Q: The target is an ovate family protein from Brassica carinata: MPQGRVVGCSRSKRKRKEVDPFVEVYVARNEILKEKNRLFEKMVQMMERDHTHRVEHVVKVLNELPGVVKWSPFHIAALEHLIADLANRQGFMAFSSVDDKISYLEHRIGIKLSGGLKCS

The starting nanobody, numbered sequentially along its chain, is: EVQLVESGGGLVQPGGSLRLSCTASGMSSVILFYGWYRQAPGNQRELAATISDDGSTWYADSVKGRFTISRDKNTVYLQMNSLKPEDTAVYYCHLLTRSRSPGFRFYWGQGTQVTVSS

In silico complex, binder last:
């Protein structure tokens, strides 16, 4: 007498739906929060990059370099170089040290801070 | 648009004097400095003298004690005394302005010839 029909076979479709609806909402909410945090972080980076390379900020950094005499030939040439192009400001600001910033300018403008001409 | 007009150049004998002037017009900007540059034949343009908005001056060693830069409103002057043949050059007015828009700007004059010859 066959008495052992498996009743649970029709339940396999429910196992595919075992993901708790609250778990699905929780996971979706966390992904939204992660994406919002990533976008905010990217926005802050873009704002900081914009400020760092603004003409007025870069001119301030130039004027604070030791040995740069206001309105000297070096100072005027450096101003002209930095005002002319964003790429020039990016190049200058990429150096973190004062000495490297000065060396970059000496190379680009062809004037040494000590008053001699550098190689053109 | 800012425009620069230089004048006062000419021919002068050694030991003579000339007074250059440069008038800036079309101004809605603050002038941060005026400069006089010069370029002799076959040479690179060089800075001779500057005057800033606070009245501070700078002079190249080759002109110290002989040249005097001054300003009155939108006009800059270069008084050149004890002129030498080596002062022969085209003299250019140069200035830096600041405004809200377009911000910092450099301008050049067209140049005025100074010739020191016996």
């Amino acid at each position: 007498m066959p008495q052992g029909r498996v009743v649970g076979c029709s339940r396999s479709k429910r196992k595919r739906k075992e993901v708790d609806p609250f778990v699905e909402v929780y996971v979706a909410r966390n992904e939204i929060l992660k994406e919002k945090n990533r976008l905010f972080e990217k926005m802050v980076q873009m704002m900081e990059r914009d400020h760092t390379h603004r003409v007025e900020h870069v001119v301030k950094v130039l004027n604070e370099l030791p040995g740069v005499v206001k309105w000297s030939p070096f100072h005027i040439a450096a101003l002209e170089h930095l005002i002319a192009d964003l790429a020039n400001r990016q190049g200058f600001m990429a150096f973190s040290s004062v000495d490297d910033k000065i060396s970059y300018l000496e190379h680009r403008i062809g004037i040494k801070l000590s008053g001699g001409l550098k190689c053109s | 648009e800012v425009q620069l007009v230089e004048s006062g150049g000419g021919l002068v004998q050694p030991g003579g004097s000339l007074r250059l002037s440069c008038t800036a017009s079309g101004m809605s900007s603050v002038i941060l400095f005026y400069g006089w540059y010069r370029q002799a034949p076959g040479n690179q343009r060089e800075l001779a003298a500057t005057i800033s908005d606070d009245g501070s001056t700078w002079y190249a060693d080759s002109v110290k004690g002989r040249f005097t830069i001054s300003r009155d409103k939108n006009t800059v002057y270069l008084q050149m005394n004890s002129l030498k043949p080596e002062d022969t050059a085209v003299y250019y007015c140069h200035l830096l302005t600041r405004s809200r828009s377009p911000g910092f700007r450099f301008y050049w004059g067209q140049g005025t010839q100074v010739t020191v010859s016996s």

A: All structures and binding changes here are computed predictions, not measurements.

Q: Is the binder substitution Phe104Asn predicted to improve on the start?

A: No, it is a step backward. In the binder's CDR3, Phe104 rests against target Val55 and Ile83, and with asparagine no reliable pose emerges. A small polar amide probably covers this hydrophobic patch poorly.

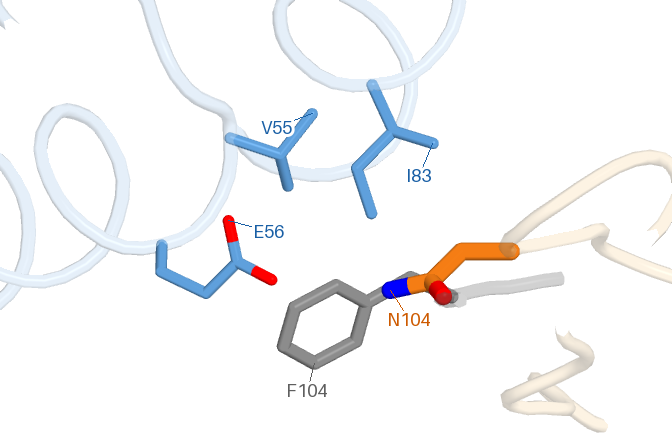
Phe104Asn, with the old side chain gray, the new one orange, and target Val55, Glu56 and Ile83 blue. In every panel, a dashed line is a polar contact in that particular model; the text goes by what most predictions agree on, which may be fewer bonds.

Q: Is Phe33Val/Ser52Val/Phe104Ile a predicted upgrade?

A: No, a downgrade, with uncertain placement. Originally, Phe33 in CDR1 meets target Trp71 and Ile76, and Ser52 in CDR2 also touches Trp71. Losing two aromatic rings may leave gaps, though no substitution can be singled out.

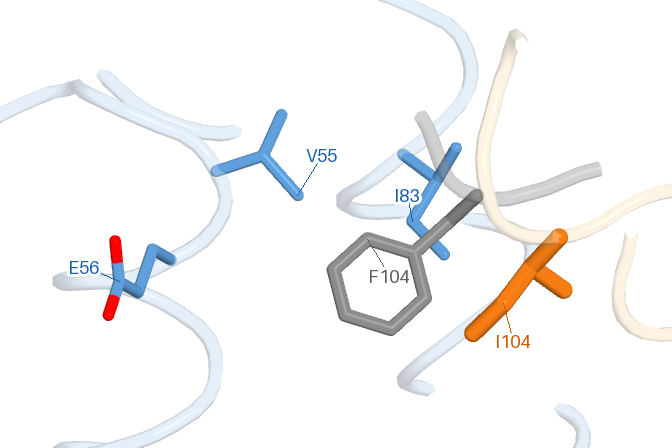
Phe104Ile beside target Val55, Glu56 and Ile83.

Q: Is His94Leu worth pursuing for binding?

A: No, it is predicted to bind worse. His94 in CDR3 only grazes target Glu80, yet the leucine design has no dependable pose. A polar side chain may suit that acidic neighbor better.

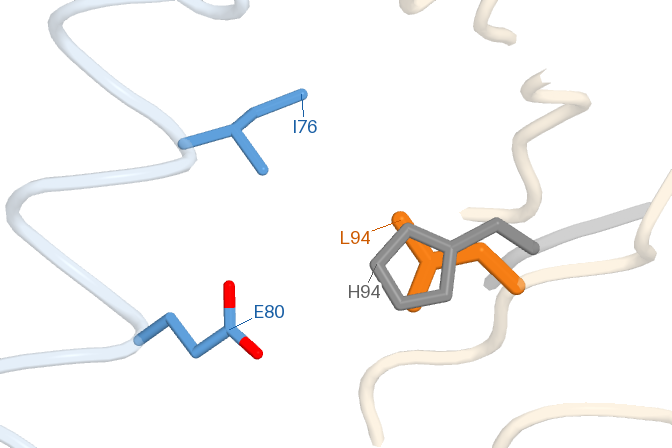
His94Leu beside target Ile76 and Glu80.

Q: Does Phe33Met/Trp58Phe/Phe104Trp push predicted affinity up or down?

A: Up, making this the running best. Binder Met33 keeps the contacts with target Trp71 and Ile76. In CDR2, Trp58 meets only target Pro73, whereas the smaller Phe58 also lies against Val69, Trp71 and Ser72. Binder Trp104 adds target Val59 to Val55 and Ile83, and framework Leu47 gains target Ile76. Fuller hydrophobic packing probably helps, but the credit belongs to the set.

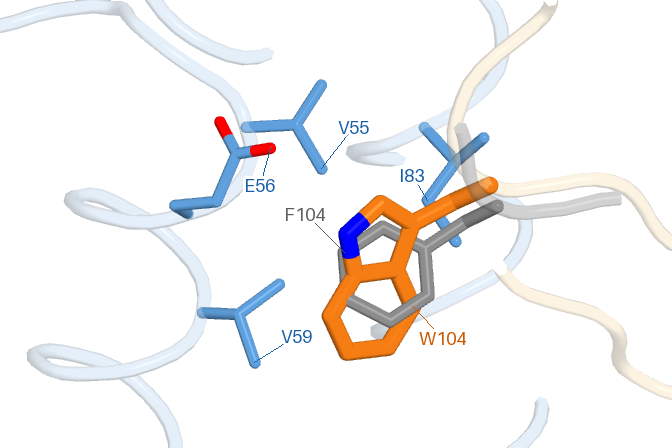
Phe104Trp beside target Val55, Glu56, Val59 and Ile83.

Q: Does Ser52Thr/Arg98Tyr/Trp104Arg weaken or strengthen the modelled association?

A: It weakens it greatly, leaving no credible pose. Binder Arg104 puts a charge where tryptophan covers hydrophobic residues, while Tyr98 removes a CDR3 charge that brushes target Glu56. Either could hurt, as could Thr52's extra methyl near target Trp71.

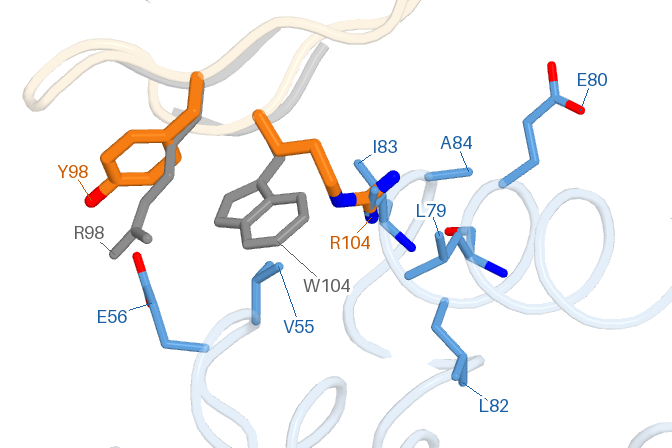
Trp104Arg and Arg98Tyr overlaid on the earlier pose, near target Val55, Glu56, Glu80 and Ile83.

Q: Is Ser52Asp predicted to improve on the running best?

A: Yes, it is an improvement and is carried forward. Serine simply rests against target Trp71. Aspartate keeps that contact, hydrogen-bonds to Trp71 and forms a salt bridge with target Lys70. A short acidic side chain seems well matched to this loop.

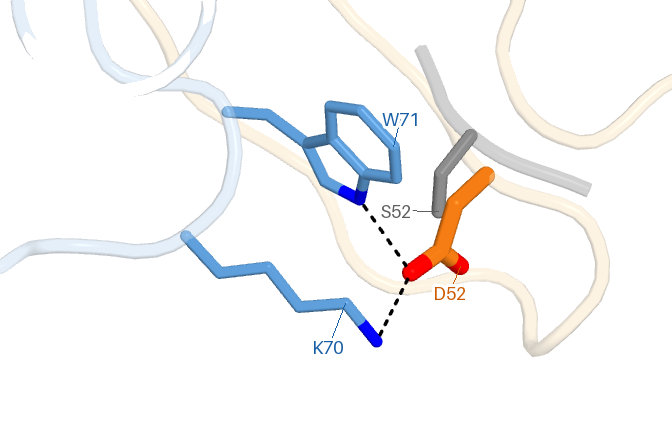
Ser52Asp beside target Lys70 and Trp71.

Q: Is Leu96Asp/Phe106Gly an upgrade?

A: No, a large predicted downgrade, with no trustworthy placement. In CDR3, Leu96 contacts target Trp71, while Phe106 spans target Ile76, Leu79, Glu80 and Ile83. Putting a charge at one site and removing the ring at the other probably dismantles the hydrophobic packing.

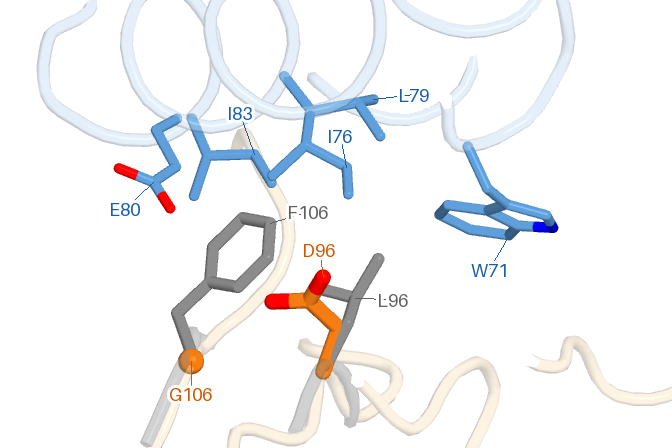
Leu96Asp and Phe106Gly overlaid on the earlier pose, near target Trp71, Ile76, Leu79, Glu80 and Ile83.

Q: Is Phe58Trp/Arg98Val worth pursuing?

A: No, its computed binding is worse. Binder Trp58 keeps target Ser72 and Pro73 but loses Val69 and Trp71, suggesting that the larger ring fits less well. Binder position 98 has no lasting contact either way, though it may still contribute.

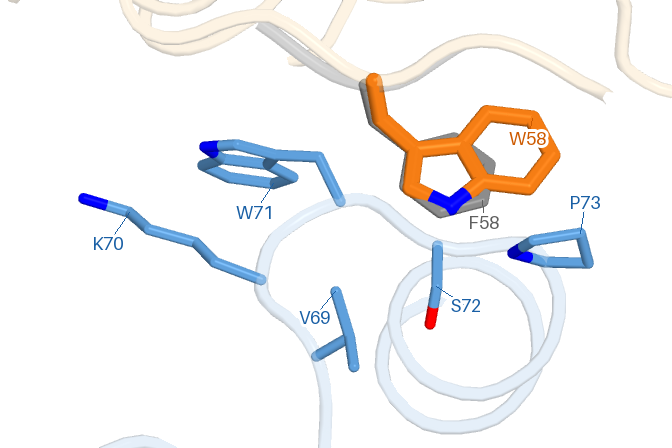
Phe58Trp beside the target loop from Val69 to Pro73.

Q: Which way does Thr50Leu/Phe58Tyr/Arg98Lys move predicted affinity?

A: Down. In CDR2, Leu50 touches target Trp71 as threonine does, but Tyr58 retains only Trp71. Binder Met33 loses target Ile76, and binder Leu47 loses both Pro73 and Ile76. A new salt bridge from Lys98 to target Glu56 apparently cannot compensate.

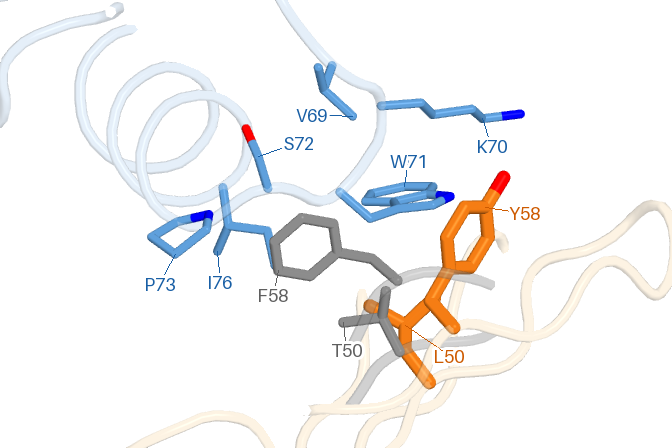
Phe58Tyr and Thr50Leu beside target Val69 to Pro73 and Ile76.

Q: Does Met33Pro/Gly55Asp weaken or strengthen the association?

A: It is predicted to weaken it sharply, and the pose becomes uncertain. Binder Met33 sits against target Trp71 and Ile76, while Gly55 in CDR2 makes no stable contact. Adding proline and removing glycine both restrict the backbone, so either might distort a binding loop.

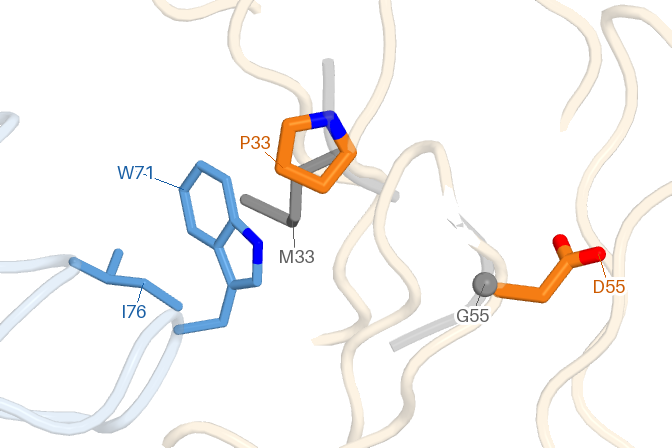
Met33Pro and Gly55Asp with target Trp71 and Ile76.

Q: Is Arg98Tyr alone expected to improve on the running best?

A: No, it is a large step backward. Binder Arg98 has no persistent contact, and tyrosine only skims target Glu56. Binder His94 loses a hydrogen bond to target Glu80, hinting at a shift in CDR3, but the contacts hardly explain so large a drop.

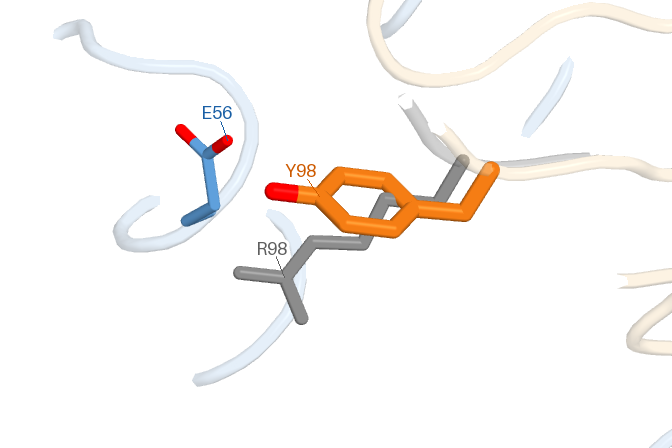
Arg98Tyr beside target Glu56.

Q: Is Asp52Val/Arg98Lys a predicted upgrade?

A: No, a downgrade. Binder Val52 still touches target Trp71 but gives up the hydrogen bond and the salt bridge to target Lys70, while binder Lys98 finds no steady partner. Binder Phe58 loses target Val69 and Ser72, and Leu47 loses target Ile76. These losses seem to outweigh binder Trp108's new packing and hydrogen bond with target Glu80.

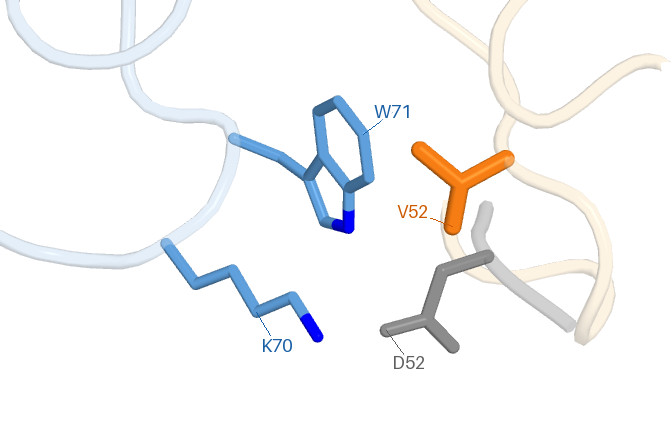
Asp52Val beside target Lys70 and Trp71.

Q: Is Ser29Gly/Ser56Thr worth pursuing for binding?

A: Yes, it is predicted to bind better and becomes the running best. Position 29 in CDR1 has no regular contact before or after. In CDR2, Thr56 now brushes target Trp71, and Thr50 gains a hydrogen bond to that residue's backbone. The benefit may come from subtle loop adjustment by either substitution.

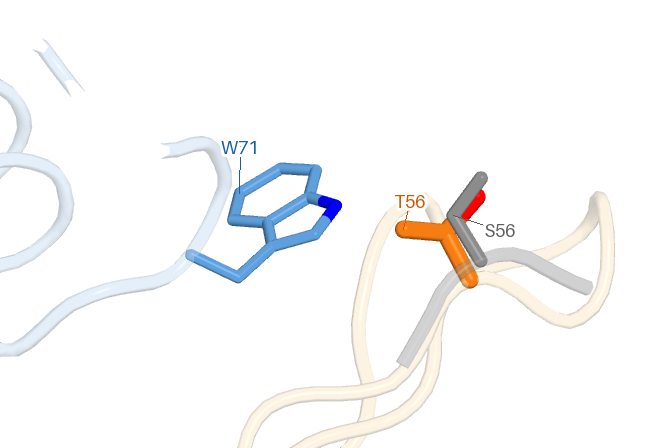
Ser56Thr beside target Trp71.

Q: Does Leu32Ile/Arg98Val/Pro102Asp push computed affinity up or down?

A: Down. Position 32 in CDR1 grazes target Trp71 either way, and CDR3 positions 98 and 102 still lack stable contacts. Binder Leu47 even gains target Ser72, so the contacts do not explain the decline.

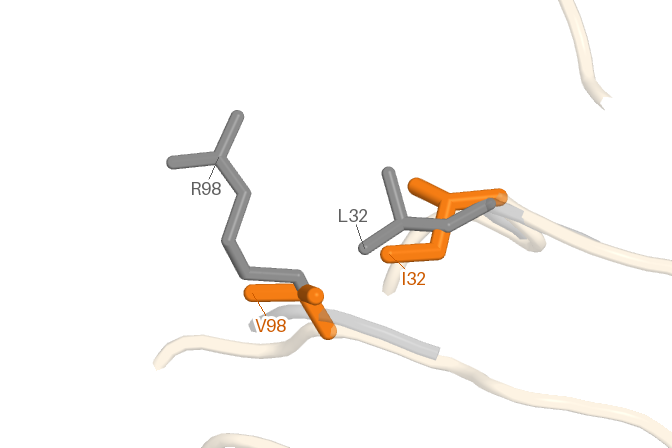
Leu32Ile and Arg98Val, with no target residue close enough to draw.

Q: Does Phe58Ile weaken or strengthen the modelled association?

A: It weakens it. Isoleucine keeps target Trp71 but loses Val69, Ser72 and Pro73, and binder Thr50's hydrogen bond to the target backbone disappears. A flat phenyl ring probably follows this loop better than a branched chain.

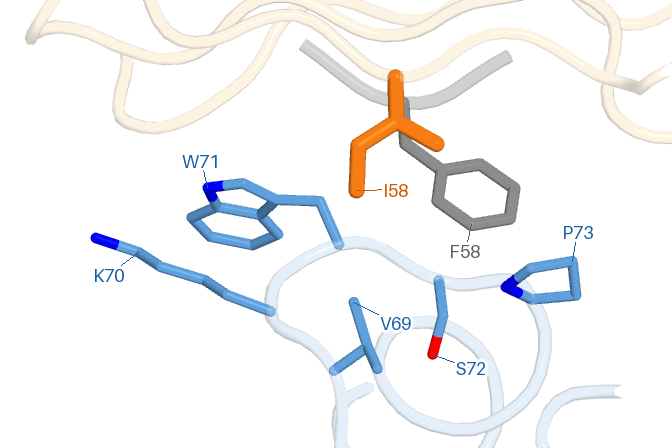
Phe58Ile beside the target loop from Val69 to Pro73.

Q: Is Tyr34Met/Pro102Asp predicted to improve on the running best?

A: No, it is roughly equal and is not kept. Neither position 34 in CDR1 nor 102 in CDR3 engages the target steadily, before or after. Binder Tyr37 gains target Ile76 and Leu47 gains target Ser72, without evident benefit.

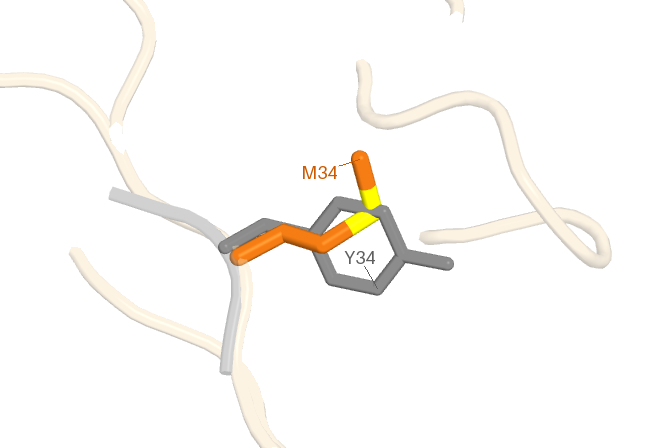
Tyr34Met, with no target residue close enough to draw.

Q: Is Pro102Asp alone an upgrade?

A: No, more of a predicted sidegrade, so the running best stands. Neither side chain holds a target contact, which may be why the added charge is tolerated.

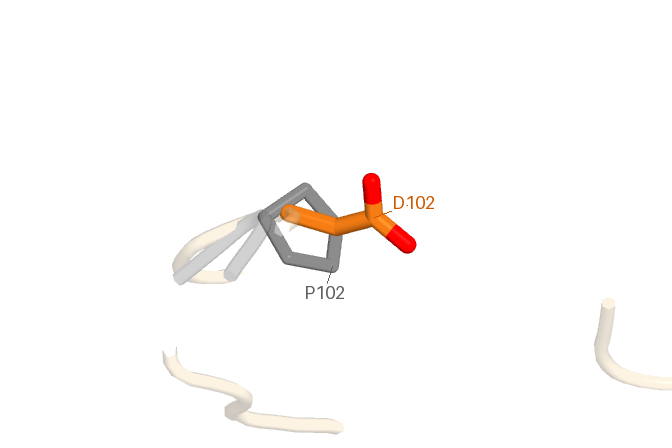
Pro102Asp, with no target residue close enough to draw.

Q: Which design is best overall?

A: The one carrying Ser29Gly/Phe33Met/Ser52Asp/Ser56Thr/Trp58Phe/Phe104Trp. It is predicted to bind far better than the start, with moderate confidence in its interface. Its sequence is: EVQLVESGGGLVQPGGSLRLSCTASGMSGVILMYGWYRQAPGNQRELAATIDDDGTTFYADSVKGRFTISRDKNTVYLQMNSLKPEDTAVYYCHLLTRSRSPGWRFYWGQGTQVTVSS

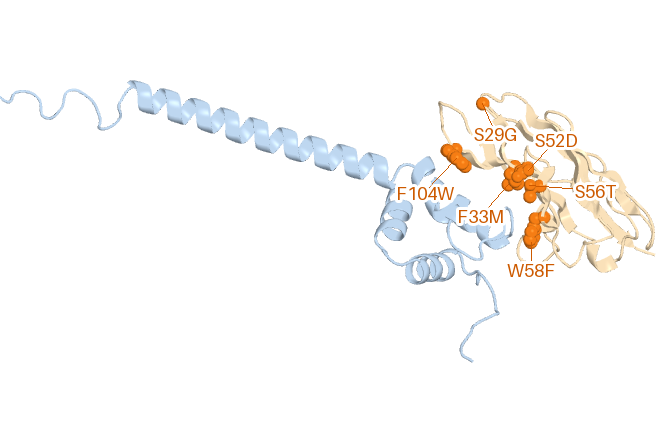
The final complex, with the target pale blue, the binder pale orange and side chains that differ from the start as orange spheres.

Q: What does this target want from a binder?

A: The predictions favor hydrophobic coverage with a few well-placed polar partners. Around target Trp71, Pro73 and Ile76, that means binder Met33, Leu47, Leu96 and Phe58, whose plain phenyl ring appears to fit best. Binder Asp52 supplies a negative charge for target Lys70, and Thr50 hydrogen-bonds to the loop's backbone.

On the target's helical surface around Val55, Val59, Leu79 and Ile83, they favor large aromatics, binder Trp104 and Phe106. Trp104 also hydrogen-bonds to target Glu56, as binder His94 does to target Glu80.

They also favor keeping binder Gly29 and Thr56 together, and retaining Arg98 despite its lack of steady contact. They disfavor Ile58, Leu94, Tyr98 and Asn104 in the binder individually. Charges at 96 or 104, proline at 33 and glycine at 106 also look best avoided, though that evidence comes only from combined substitutions.